A binder for this site on the Bola-like protein from leotiomyceta has to satisfy two kinds of surface at once. One is helical and mixes hydrocarbon with positive charge, while the other is a β-strand whose backbone offers hydrogen bonds. Polar groups on either need new partners when water is displaced. The binder considered here is a helical minibinder of 81 residues. All structures and binding effects described below are computed, and none is measured.

Target sequence: MAETEPVPTSGVTEHTITTLLQKPATEGGLGEGTKVVKFGDDSGGCGQMLNATIVSESFQGKRSLARHKLVNSALKTDIAKIHAWTATCYTPEEWEKKQTASS

Starting design: SEEAVIREIEDAVAKMGISELNAVQDRILDLASEAEKAGVKLSYERIFRRVERVIRKNFSGADRKEAINMFRTFLRELAND

In silico complex, binder last:
């Protein structure tokens, strides 16, 4: 049941998140090649419980803990505007494997 | 030690309000990173059970659900390696 996404009161959107993640590492981002391949709102449209699936080369060679630290650091200012944030983090190679292995 | 890490996490959760869930998430990331560097193995399932107990004591209604749901998802993702 897909609904037209309301304007979130937090001001945090897929676009604002993607913009922050795509900044170069020298500016606290994950690099310009970083992509948000899925974005969701677990709060029923209130915009306070957001999640995303993020694909970035910057995750290469990193465990889940390190990947999540990178994401949360890059998104700190947006995360501060909402109640809850979660991420799923893949390298491009992992994402490609997931796409081809899906049933 | 794992117990020391868990107690610090519990203390942070016990002091938090609903607007501070993400700050506590960052605290957990920092503590887990320090533990990993020290060779301390963490059970994210045990951490979640301890965090859930504190949240159920301190929150009710929708706030409790939000907090539990966020920490459940977050800790599961950290363990998912």
């Amino acid at each position: 049941m897909a609904e037209t996404e309301p304007v979130p009161t937090s001001g945090v959107t897929e676009h604002t998140i993607t913009t922050l993640l795509q900044k170069p590492a020298t500016e606290g981002g994950l690099g310009e090649g970083t992509k948000v391949v899925k974005f969701g709102d677990d709060s029923g449209g209130c915009g306070q419980m957001l999640n995303a699936t993020i694909v970035s080369e910057s995750f290469q060679g990193k465990r889940s803990l390190a990947r999540h630290k990178l994401v949360n650091s890059a998104l700190k200012t947006d995360i501060a505007k909402i109640h809850a944030w979660t991420a799923t983090c893949y390298t491009p190679e992992e994402w490609e494997k997931k796409q081809t292995a899906s049933s | 030690s794992e117990e020391a890490v868990i107690r610090e996490i519990e203390d942070a959760v016990a002091k938090m309000g609903i607007s501070e869930l993400n700050a506590v998430q960052d605290r957990i990331l920092d503590l887990a990173s320090e533990a990993e560097k020290a060779g301390v193995k963490l059970s994210y399932e045990r951490i979640f059970r301890r965090v859930e107990r504190v949240i159920r004591k301190n929150f009710s209604g929708a706030d409790r659900k939000e907090a539990i749901n966020m920490f459940r998802t977050f800790l599961r993702e950290l363990a998912n390696d």

The binder's second helix runs from the target's strand at Ala84 and Trp85 across the helical face bearing Leu65, His68, Lys69 and Asn72. Its fourth helix lies along target Ala84, Thr86 and Thr88, and its tail reaches target Arg63 and Ser64. Each round edits the working design, the best found up to that point, and is compared with it. Edits always name binder residues.

The first round makes Ala32Pro in the second helix, where alanine rests against target Leu65. The variant scores far below the working design, and no reliable complex emerges. Proline lacks the amide hydrogen that a helix needs, so it probably distorts this binding helix.

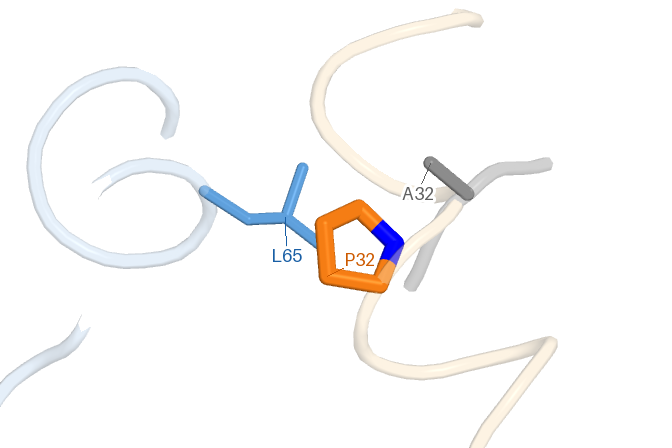
Ala32Pro beside target Leu65, with the variant laid onto the earlier design's pose (in close-ups the old side chain is gray, the new one orange and target residues blue). These views use one predicted model apiece and draw its polar contacts as dashes; a bond that most other predictions lack is treated as absent in the text.

Ala32Val changes the same alanine next to target Leu65, and is predicted to be damaging. Valine keeps that contact, but binder Asp30 loses its salt bridge to target Lys69, which hydrogen bonds to binder Ser33 instead. A β-branched side chain may fit this helical position less comfortably than a methyl group.

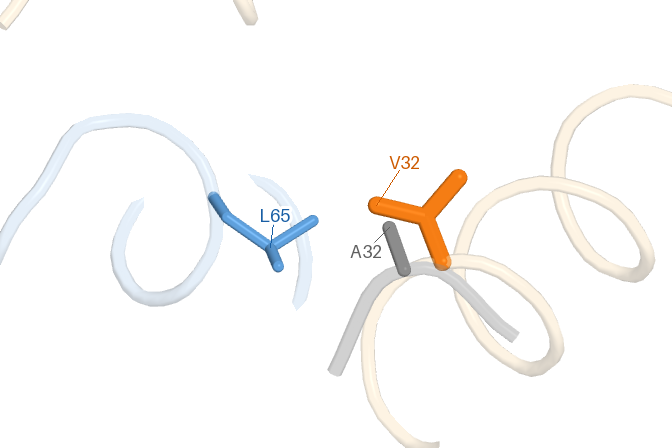
Ala32Val with target Leu65.

Ser33Pro + Glu66Ala + Phe74Asp alters residues that respectively lie against target Lys69, contact Met49 and graze Thr86. The combination is predicted to be severely damaging, and the model cannot place the binder with confidence. Either a proline within a helix or a charge replacing a possible core aromatic could upset the fold, but the edits cannot be separated.

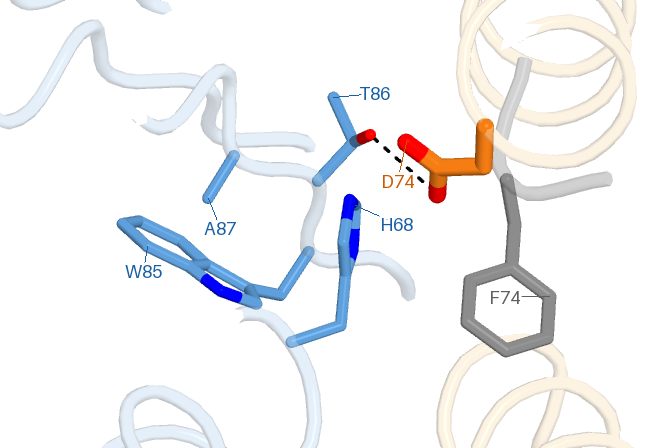
Phe74Asp with target His68, Trp85, Thr86 and Ala87.

Met70Phe replaces a fourth-helix methionine that sits on target Ala84. It scores above the working design and is carried forward. The ring extends the contact to target Trp85 and Thr86, which suggests that a broad, rigid side chain covers this strand better than a thin, flexible one.

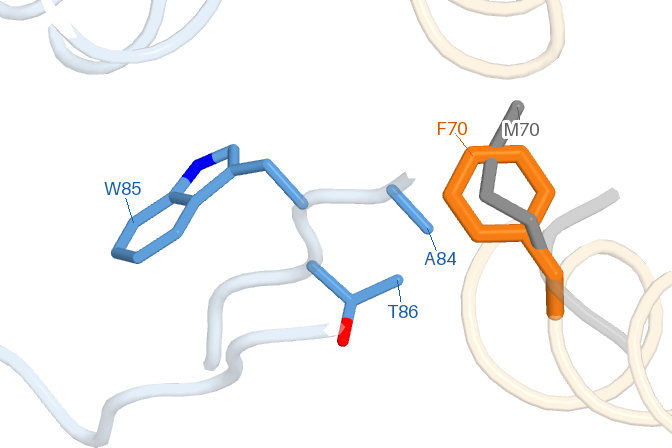
Met70Phe with target Ala84, Trp85 and Thr86.

Glu66Ser shortens a side chain that leans on target Met49. The edit is predicted to be tolerated, with no clear gain, and is not kept. Serine still reaches Met49, joined by binder Ile18, while binder Phe70 slips off target Thr86. The carboxylate appears dispensable at this stage.

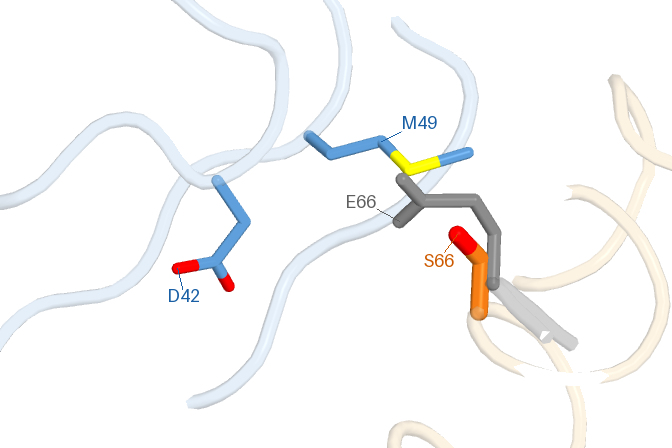
Glu66Ser with target Asp42 and Met49.

Leu21Ala trims a leucine that only brushes target His83 and Ala84. The result scores below the working design. Alanine stays marginally in touch with His83, and binder Phe70 leaves target Thr86, but that loss was tolerated in the previous round. The contacts therefore give no clear explanation.

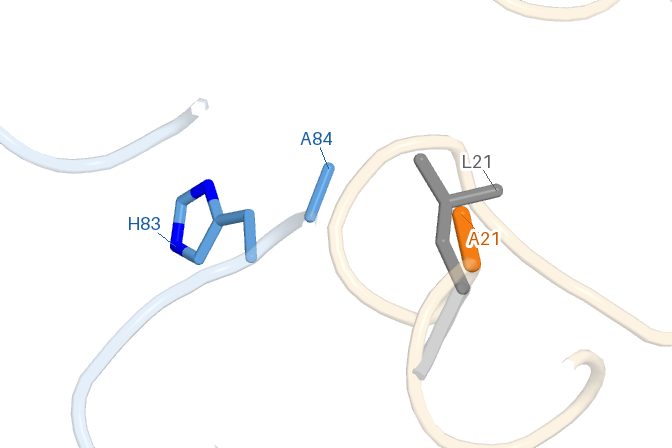
Leu21Ala with target His83 and Ala84.

Asp81Trp changes the binder's terminal residue, which forms a salt bridge with target Arg63 and a hydrogen bond to the Ser64 backbone. The predicted damage is large. Tryptophan finds no lasting partner, and a new backbone hydrogen bond from binder Leu78 to Ser64 evidently does not compensate. This end of the site seems to favor a small, acidic side chain.

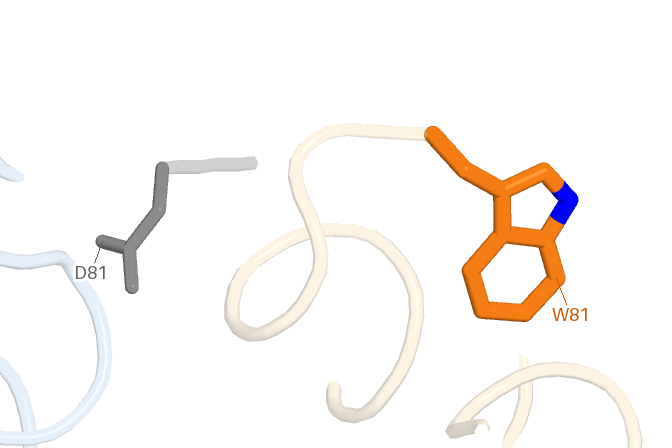
Asp81Trp, with the old binder laid onto the new pose and no target residue close enough to be drawn.

Ser19Gly falls in the loop before the second helix, where serine makes only glancing contact with target His83. It is predicted to be advantageous and enters the working design. Glycine touches His83 just as lightly, but binder Glu66 now lies against that histidine and hydrogen bonds to it. Glycine's backbone freedom may let the loop and its neighbors settle more favorably.

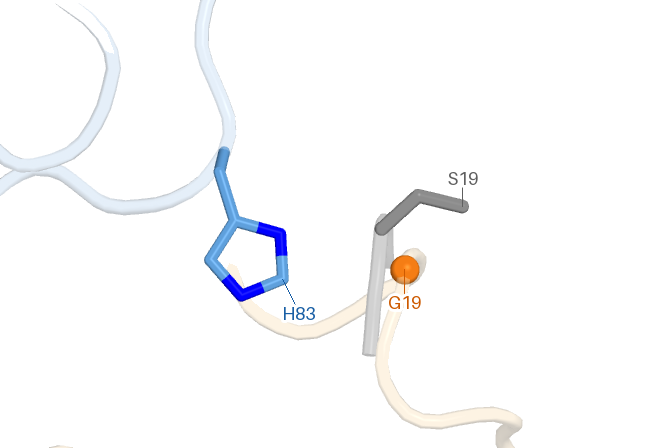
Ser19Gly with target His83.

Glu8Ala removes a charge from the first helix, at a position with no persistent target contact. It scores level with the working design, which stays unchanged. Alanine also makes no contact, as fits a position away from the interface.

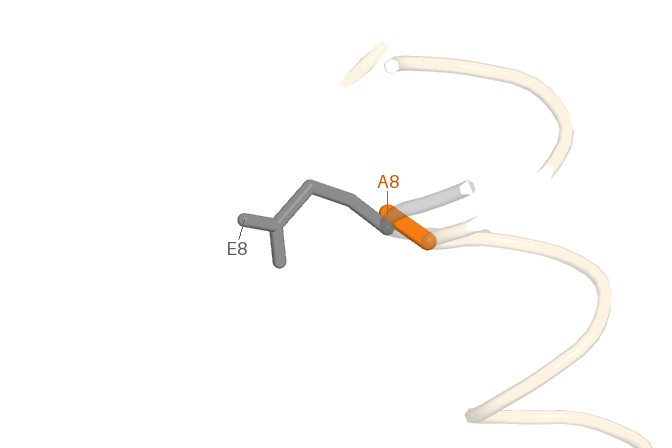
Glu8Ala, with no target residue close enough to be drawn.

The next round is Asn22Gln + Gln25Pro + Leu78Ile. Binder Asn22 hydrogen bonds to the target backbone at Ile79, Ile82, His83 and Trp85, Gln25 bonds to target Asn72 and the Trp85 backbone, and Leu78 contacts target Leu65 and His68. The variant falls far below the working design. Gln22 loses the bonds to Ile79 and Ile82, Pro25 has no stable contact, and Ile78 keeps only His68. Erosion of the polar network is a plausible cause, though no single edit can be blamed.

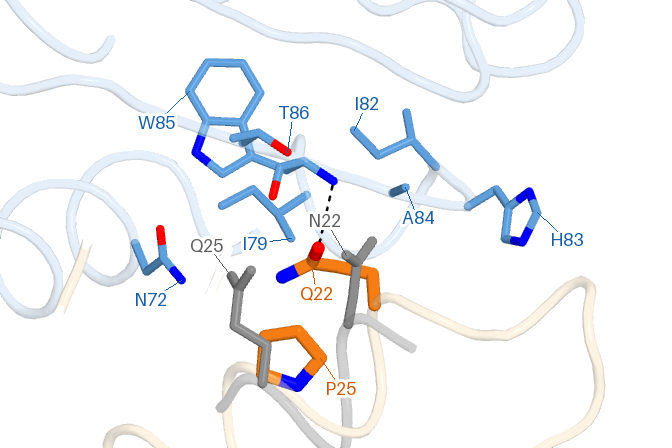
Asn22Gln + Gln25Pro with target Asn72, Ile79, Ile82, His83, Ala84, Trp85 and Thr86.

Glu8Ala + Asp26Phe + Leu75Phe changes three residues that have no regular contact with the target. Together they score above the working design, and all are carried forward. Phe26 now lies across target Asn72, Lys76 and Ile79, where it can cover isoleucine and the hydrocarbon stem of lysine, while Ala8 and Phe75 remain off the interface. Since Glu8Ala alone was neutral, the phenylalanines are the likelier source of the gain, but their shares are unknown, and Phe75 could act through the binder's fold.

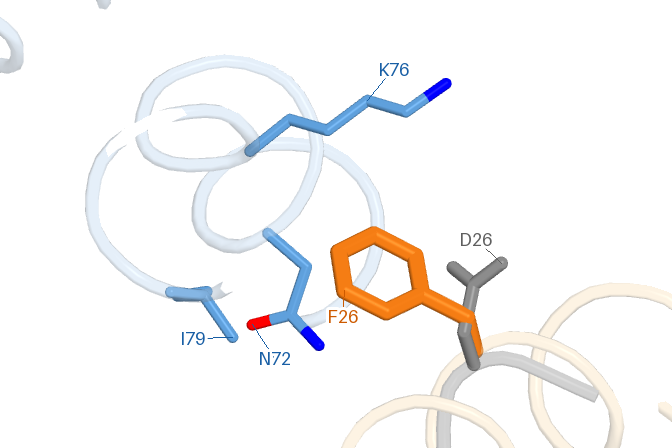
Asp26Phe with target Asn72, Lys76 and Ile79.

In Leu21Tyr + Glu36Arg + Phe70Leu, the outgoing leucine contacts target His83, the glutamate pairs with Arg63 and touches Leu65, and the phenylalanine covers Ala84 and Thr86. This set is predicted to be strongly damaging. Tyr21 only skims the target, Arg36 puts a positive charge near Arg63, and Leu70 reaches only Ala84. Binder Gln25 and Glu66 also lose their hydrogen bonds to the target. Repulsion and poorer packing may both contribute.

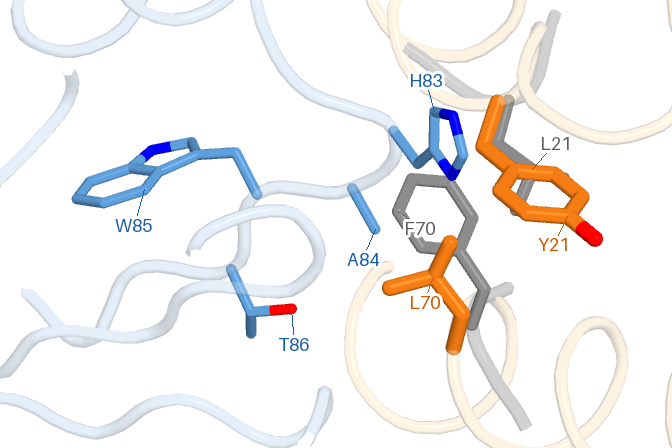
Phe70Leu + Leu21Tyr with target His83, Ala84, Trp85 and Thr86.

Leu29Val edits a second-helix leucine that nestles among target His68, Lys69 and Asn72. It scores far below the working design. Valine reaches only Lys69, and the bond from binder Gln25 to the target Trp85 backbone disappears. The shorter side chain probably underfills this hollow, with effects that spread along the helix.

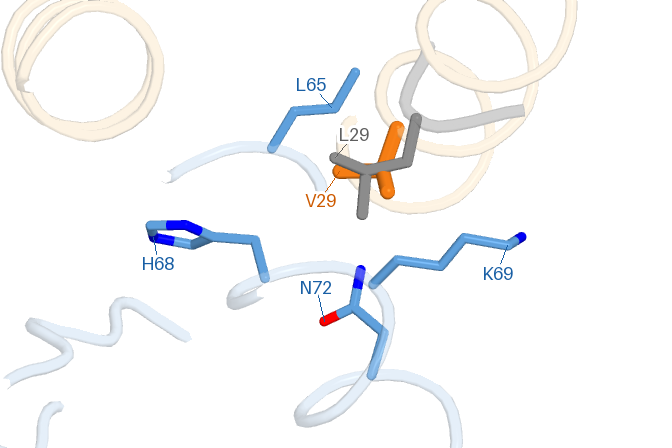
Leu29Val with target Leu65, His68, Lys69 and Asn72.

Leu29His places an imidazole where the same leucine meets target His68, Lys69 and Asn72. Here too the prediction is of severe damage. Histidine touches target Leu65, His68 and Lys69 and hydrogen bonds to Asn72, yet binder Asp30 loses its salt bridge to Lys69 and Phe26 leaves Lys76. Taken with valine, this suggests that the hollow prefers leucine's shape and nonpolar character, for which an added hydrogen bond is no substitute.

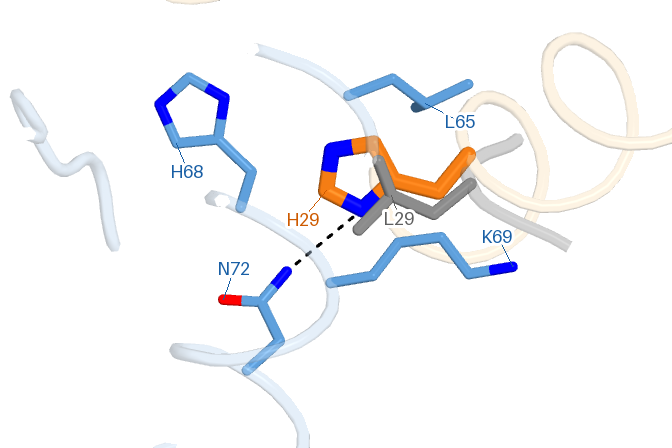
Leu29His with target Leu65, His68, Lys69 and Asn72.

Leu29Trp + Ala32Val + Leu78Tyr enlarges the binder residues that together cover target Leu65, His68, Lys69 and Asn72. The variant scores far below the working design and yields no dependable binding geometry. Crowding against the target helix is a reasonable inference, although Ala32Val was already unfavorable alone and the aromatic edits are not isolated.

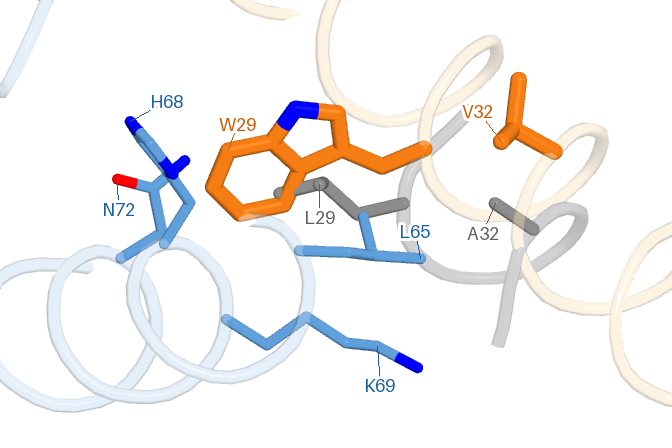
Leu29Trp + Ala32Val with target Leu65, His68, Lys69 and Asn72.

Glu77Asp shortens a glutamate that contacts target His68, hydrogen bonds to Thr88 and bonds through its backbone to Ser64. Although the charge is conserved, the edit is predicted to be highly damaging. Aspartate keeps the Ser64 bond and forms one to His68 but no longer reaches Thr88, and binder Phe70 loses target Thr86. Glutamate's extra methylene seems necessary to span helix and strand.

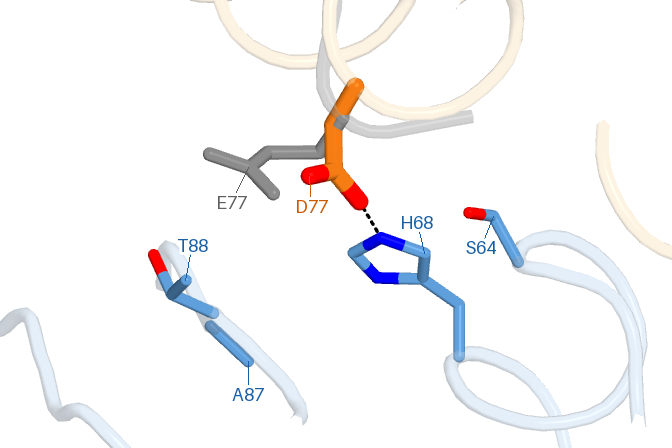
Glu77Asp with target Ser64, His68, Ala87 and Thr88.

The best design overall carries Glu8Ala + Ser19Gly + Asp26Phe + Met70Phe + Leu75Phe. It scores far above the starting design, and its interface is predicted with confidence.

Final design: SEEAVIRAIEDAVAKMGIGELNAVQFRILDLASEAEKAGVKLSYERIFRRVERVIRKNFSGADRKEAINFFRTFFRELAND

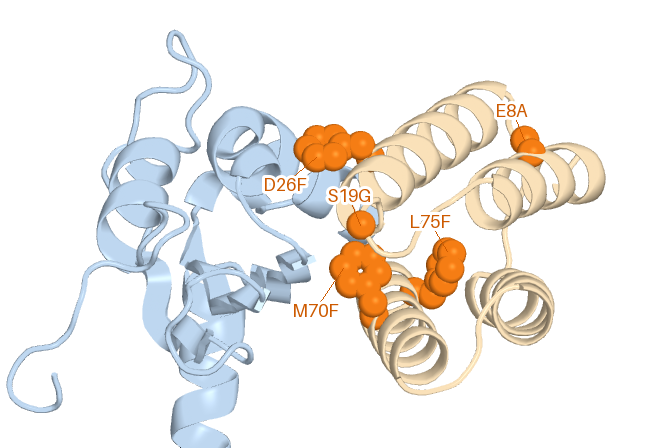
The whole final complex, with the target pale blue, the binder pale orange and side chains that differ from the start as orange spheres.

For this target, the predictions favor a close-fitting nonpolar center. On the target helix, that means leucine at binder position 29 and alanine at 32, with Leu78 alongside. Aromatic bulk is favored at position 70, over target Ala84 and Thr86, and probably at 26, over Lys76 and Ile79. Near target His83, leucine at 21 and glycine at 19 are preferred.

Around this center, the favored designs keep binder Asn22 and Gln25 bonded to the target backbone, although these were only changed in combination. They also keep a full-length glutamate at 77 for target Thr88, and acidic side chains at 30 for Lys69 and at 36 and 81 for Arg63. The predictions argue against proline in the second helix, β-branching at 29 or 32, histidine at 29, tryptophan at 81 and, more tentatively, positive charge facing target Arg63.